The target is Endoribonuclease L-PSP from Pseudomonadota.

Target sequence: MTLRNRATVLALTTVLAGAGHAGSVQAASEAVYYRQPESAQPFSEAVRAGDLLIVSGQIGKVAGATPEETFERSARQALDRIGQILGRHGSGFDDVVKCTVMLTDMKTWPAFNAVYASYFKPDRLPARSAFGVTSLAREAPLEVECWAYAPLAPAGR

Starting binder sequence: MKENEFEFVQKYNDRFRNVYLNGFFVALIVGEIDEETGETKYYIELARKEEVNGRQVRHAEKPLEVKWKSLEEAKKALEKLKEYVKKEILGE

All structures and outcomes described here are computed predictions, not measurements.

The binder's K11 lies in a loop and rests against target G92. Does predicted binding survive K to R at position 11 intact?

Yes, and it improves greatly, so R11 is carried forward. The arginine forms a hydrogen bond to the backbone of target G90, and its neighbors adjust. Binder Y12 now lies against target D80 and Q84, binder F16 moves from target Q84 to G87, and binder Y12 and N18 give up hydrogen bonds to the target backbone at G83 and S91. Arginine's longer reach and extra hydrogen bond donors may help seat this loop beside the target helix.

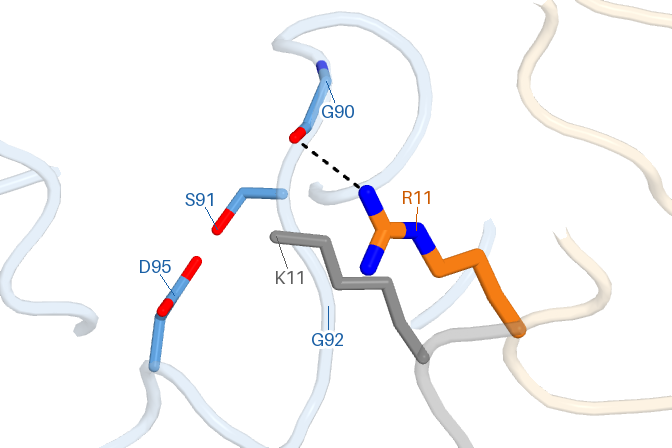
K to R at binder position 11, with the old side chain in gray, the new one in orange, and target G90, S91, G92 and D95 in blue. Here and below, any dashes link polar atoms that lie close in one sampled model; the description keeps to bonds found in a majority of the models.

On the binder's third strand, L28 touches target R88. What is the predicted effect on binding of L to F at position 28?

Negative, and strongly so compared with the best design so far. The binder can no longer be placed reliably on the target, so there are no new contacts to read. A rigid aromatic ring may be too bulky for the space leucine fills. L28 stays.

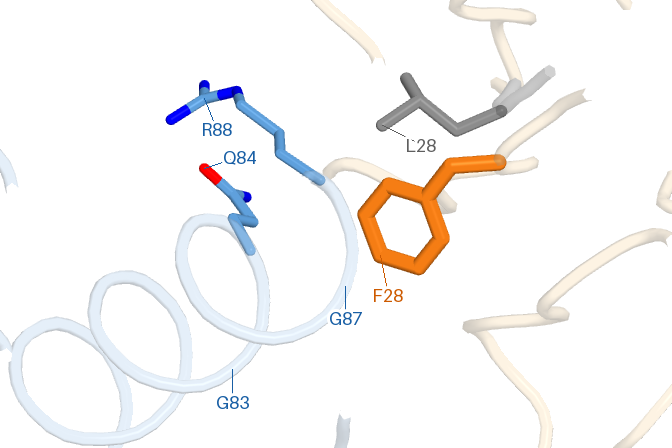
L to F at binder position 28, with target G83, Q84, G87 and R88.

The binder's G38, on the fourth strand, has no consistent contact with the target. How does G to E at position 38 rate for predicted binding: helps, hurts or neutral?

It helps, and this becomes the best design so far. E38 makes no lasting contact either, so the contacts do not explain the gain. Glycine generally suits strands poorly, and a less flexible residue may steady the binder's own sheet.

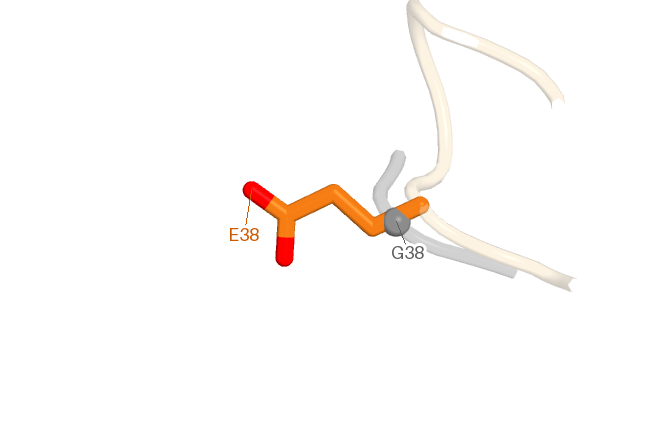
G to E at binder position 38, with no target residue near enough to show.

With E38 in place, binder L28 still leans on target R88. What happens to predicted binding if we go with L to F at position 28 in this setting?

It gets much weaker, and leucine is kept. F28 meets target Q84 and G87 instead of R88, and the binder shifts. Salt bridges appear from binder R11 and E38 to target D95 and R73, respectively, and binder N18 regains its bond to the backbone of target S91. However, binder Y12 leaves target D80 and Q84, and binder F16 leaves target G87. The larger ring seems to disturb a close fit that the new polar contacts cannot replace.

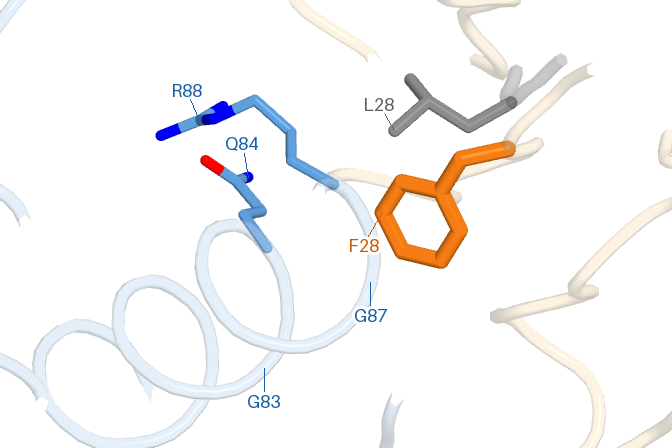
L to F at binder position 28, beside target G83, Q84, G87 and R88.

In the best design so far, the binder's loop residue N13 forms a hydrogen bond with target D80. Is N to K at position 13 predicted to hurt or help binding?

It hurts badly, and N13 is retained. No dependable arrangement of the complex emerges. Lysine might look like a natural partner for aspartate, but it is probably too long to reproduce the geometry of asparagine's hydrogen bond.

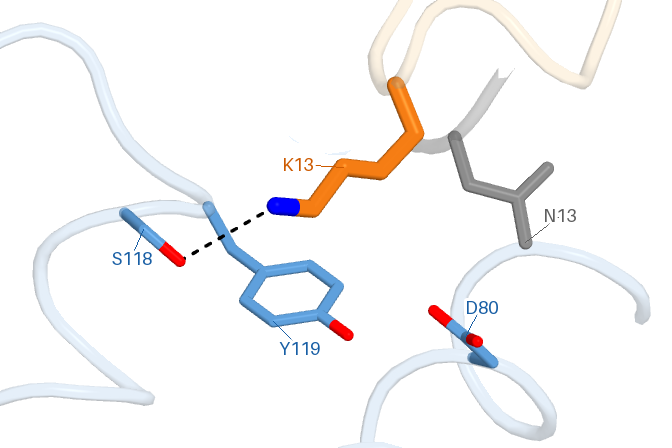
N to K at binder position 13, with target D80, S118 and Y119.

Q10 sits in the same binder loop but keeps no regular contact with the target. What is the expected binding outcome of Q to E at position 10?

Probably much diminished binding, so the replacement is dropped. E10 does not engage the target either, yet the binder changes position. Binder Y12 loses target D80 and Q84, and binder N13 loses its bond to D80, while binder R11, N18 and L28 pick up target G92, S91 and G87, respectively. The added negative charge may unsettle a loop that must approach the acidic D80, though any such effect is indirect.

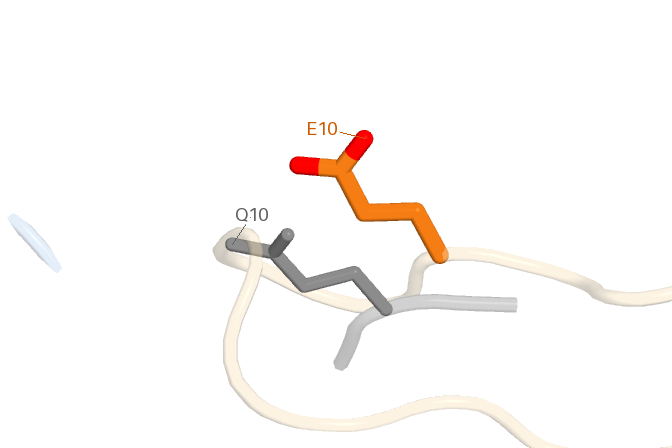
Q to E at binder position 10, with no target residue close enough to draw.

On the binder's third strand F24 only grazes target G156, while on its fifth strand V57 rests against target L152. Does predicted binding survive F to N at position 24 together with V to E at position 57?

Yes, and it improves, so both replacements join the best design so far. N24 just brushes target R157. E57 keeps the contact with target L152, lies against target Y34, forms hydrogen bonds to Y34 and target H89, and makes a salt bridge with target R48. Glutamate appears to satisfy polar groups that valine cannot, but the replacements arrive together, so neither can be given the credit alone.

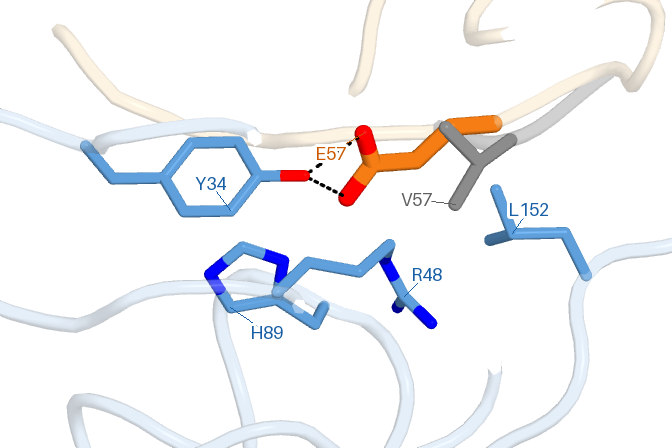
V to E at binder position 57, with target Y34, R48, H89 and L152.

The binder now carries N24 and E57, and its L28 remains against target R88. What is the modelled effect on binding of L to F at position 28 here?

Negative, by a wide margin, and L28 stays. The prediction does not settle on a placement for the binder. The contacts added around position 57 apparently cannot compensate for extra bulk facing the target helix.

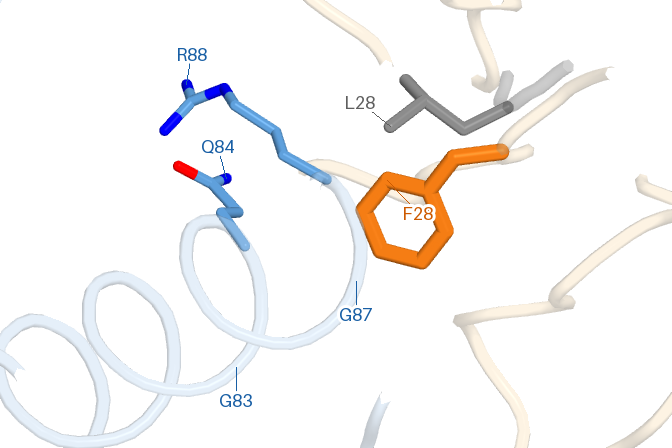
L to F at binder position 28, near target G83, Q84, G87 and R88.

The binder's F25, on the third strand, lies across target R88, H89 and G90, where the helix gives way to a loop. Does F to L at position 25 rate as helpful, harmful or neutral for predicted binding?

Very harmful, so F25 is kept. The binder's position becomes uncertain, leaving no trustworthy contacts. Leucine is still hydrophobic, which suggests that this spot needs the broad, flat surface of the ring as well as nonpolar character.

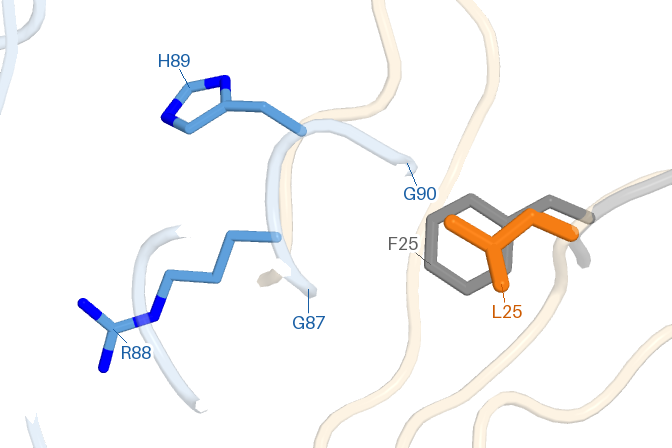
F to L at binder position 25, with target G87, R88, H89 and G90.

In a binder loop, A60 nestles against target R88, and their backbones share a hydrogen bond. What happens to modelled binding if we go with A to Q at position 60?

It gets far weaker, and alanine stays. The design yields no reliable bound structure. A hydrogen bond between backbones requires the chains to come close, and glutamine's longer side chain may prevent that approach.

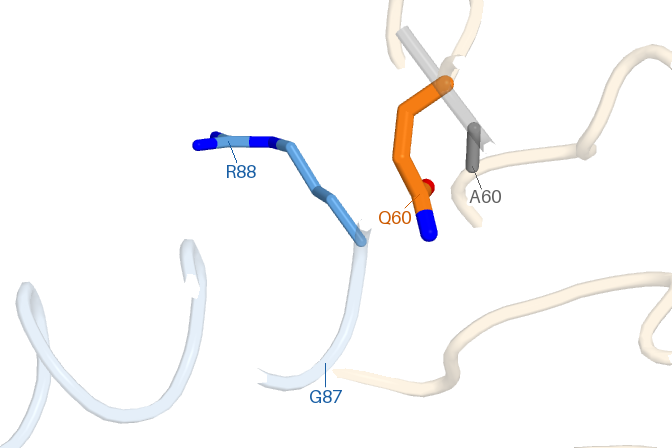
A to Q at binder position 60, with target G87 and R88.

Binder F25 covers target R88, H89 and G90, and binder L28 also touches R88. Is F to H at position 25, combined with L to Y at position 28, expected to hurt or help binding?

It hurts severely, and neither replacement is kept. Where the binder sits is left unresolved. Histidine offers a smaller, more polar ring at position 25, while tyrosine brings aromatic bulk to position 28, as phenylalanine does. Either or both could be responsible.

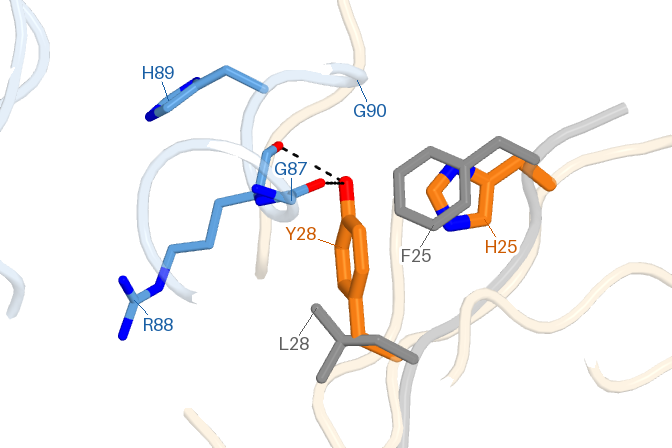
L to Y at binder position 28 and F to H at position 25, with target G87, R88, H89 and G90.

F8, on the binder's first strand, has no persistent target contact, whereas binder L28 meets target R88. What is the expected binding outcome of F to Y at position 8 plus L to F at position 28?

Probably greatly diminished binding, and the best design so far stands. Y8 gains no stable contact. F28 spreads over target Q84, G87 and R88, and binder R11 reaches target G92. Binder F16 trades target G87 for D80 and G83, while binder Y12 loses target D80 and Q84. The losses resemble those seen with F28 alone, making it the likelier cause, although the effect of Y8 is not isolated.

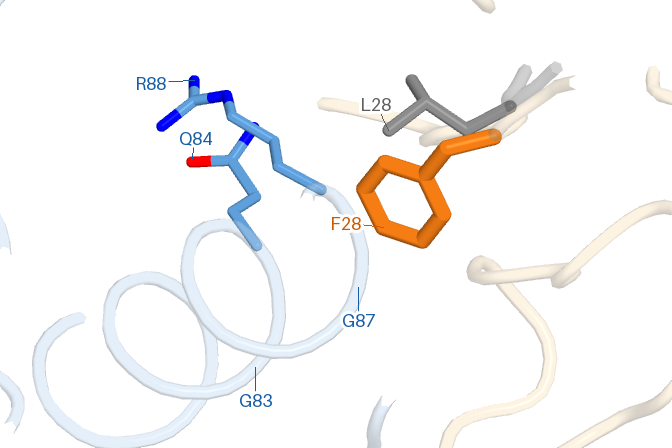
L to F at binder position 28, shown with target G83, Q84, G87 and R88.

The binder's loop residue E35 touches target V62 and forms a hydrogen bond to target Q77. Does predicted binding survive E to D at position 35 intact?

Yes, essentially intact, but without a gain E35 stays. The shorter aspartate no longer holds either contact. Since losing them costs so little, they probably contribute little to the interface.

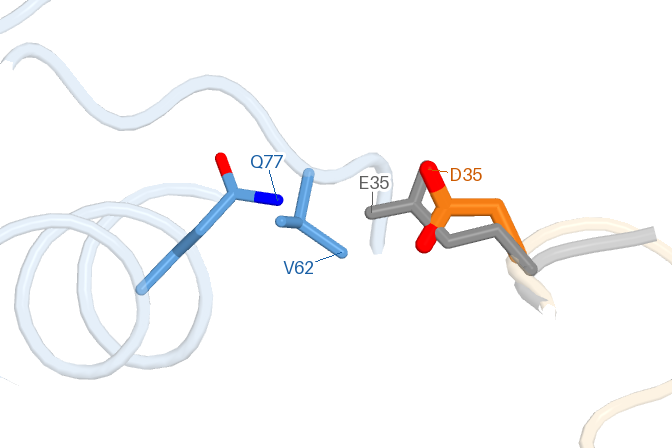
E to D at binder position 35, with target V62 and Q77.

In the best design so far, the binder's loop residue K62 has no regular partner on the target. What is the predicted effect on binding of K to E at position 62?

Neutral, or nearly so, and K62 is retained. E62 finds no partner either. A side chain that does not engage the target can plausibly reverse its charge with little consequence.

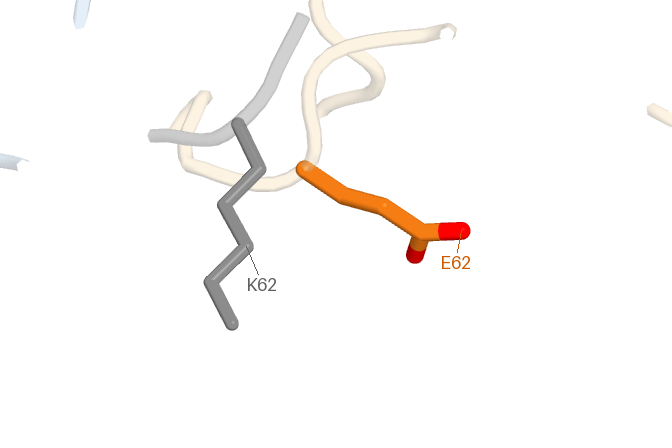
K to E at binder position 62, with no target residue near enough to appear.

From a binder loop, N53 touches target S29 and forms a hydrogen bond to the backbone of target E30. How does N to T at position 53 rate for predicted binding: helps, hurts or neutral?

It hurts a great deal, so N53 stays. The complex can no longer be modelled with confidence. Threonine is polar too, but it is shorter and branches near the backbone, so it may miss the hydrogen bond or distort the loop.

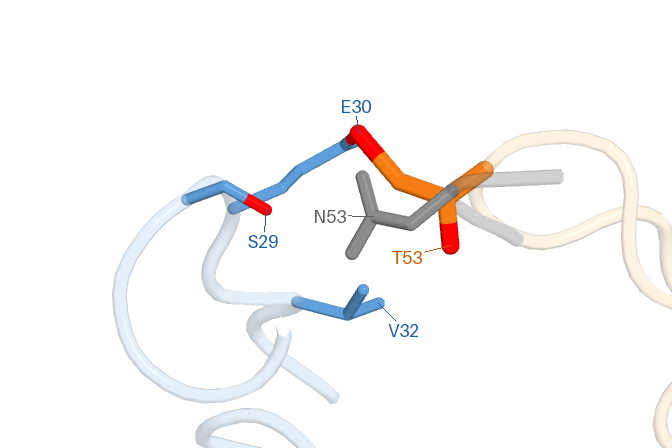
N to T at binder position 53, with target S29, E30 and V32.

Binder L28 rests on target R88, while E50, on the binder's fourth strand, makes no sustained target contact. What happens to predicted binding if we go with L to F at position 28 and E to S at position 50?

It gets much weaker, and both replacements are discarded. S50 stays unengaged, and F28 contacts target Q84, G87 and R88. Binder R11 gains target G92 and a salt bridge to target D95, but binder F16 moves from target G87 to G83, and binder Y12 again loses target D80 and Q84. The recurring pattern points to crowding by F28, though a contribution from S50 cannot be excluded.

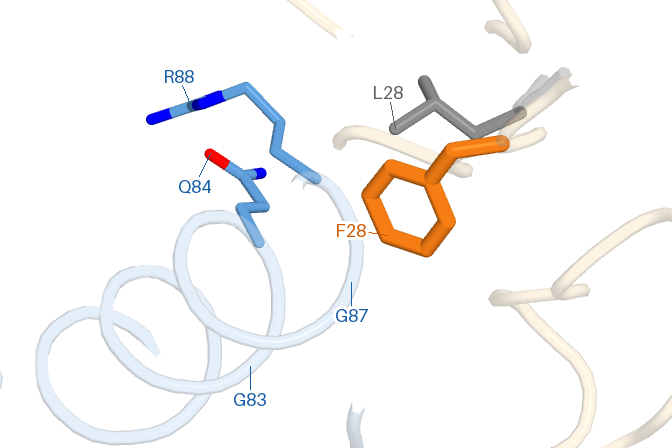
L to F at binder position 28, alongside target G83, Q84, G87 and R88.

The best design overall combines K to R at position 11, F to N at position 24, G to E at position 38 and V to E at position 57. It is predicted to bind far better than the starting binder, and its interface is modelled with confidence.

Final binder sequence: MKENEFEFVQRYNDRFRNVYLNGNFVALIVGEIDEETEETKYYIELARKEEVNGRQERHAEKPLEVKWKSLEEAKKALEKLKEYVKKEILGE

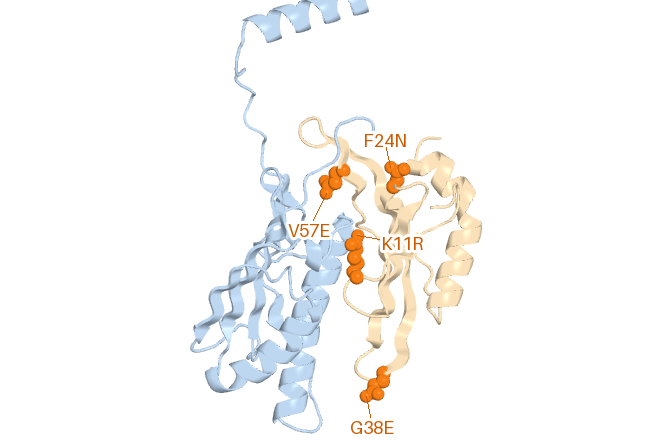
The whole final complex, with the target in pale blue, the binder in pale orange, and side chains that differ from the start as orange spheres.

The predictions favor a binder that fits closely along the target helix from D80 to H89 and the loop just after it. On the binder, that means arginine at position 11 to reach the backbone of target G90, and asparagine at position 13 to bond with target D80. Binder Y12 lies against target D80 and Q84, contacts missing from every weakened design whose structure can be read. Around target R88, the favored binder residues are a flat, nonpolar phenylalanine at position 25, leucine at position 28 and a small alanine at position 60.

Farther along, the predictions favor asparagine at binder position 53 beside target S29 and E30. Glutamate at position 57, tested only with N24, complements target Y34, R48 and H89, and glutamate is preferred to glycine at position 38 despite making no lasting contact. Binder positions 35 and 62 tolerate the replacements tried. The changes to avoid are aromatic bulk at position 28, a smaller side chain at 25, longer ones at 13 and 60, threonine at 53 and glutamate at 10. New salt bridges do not rescue predicted binding in the designs that lose their fit along the helix.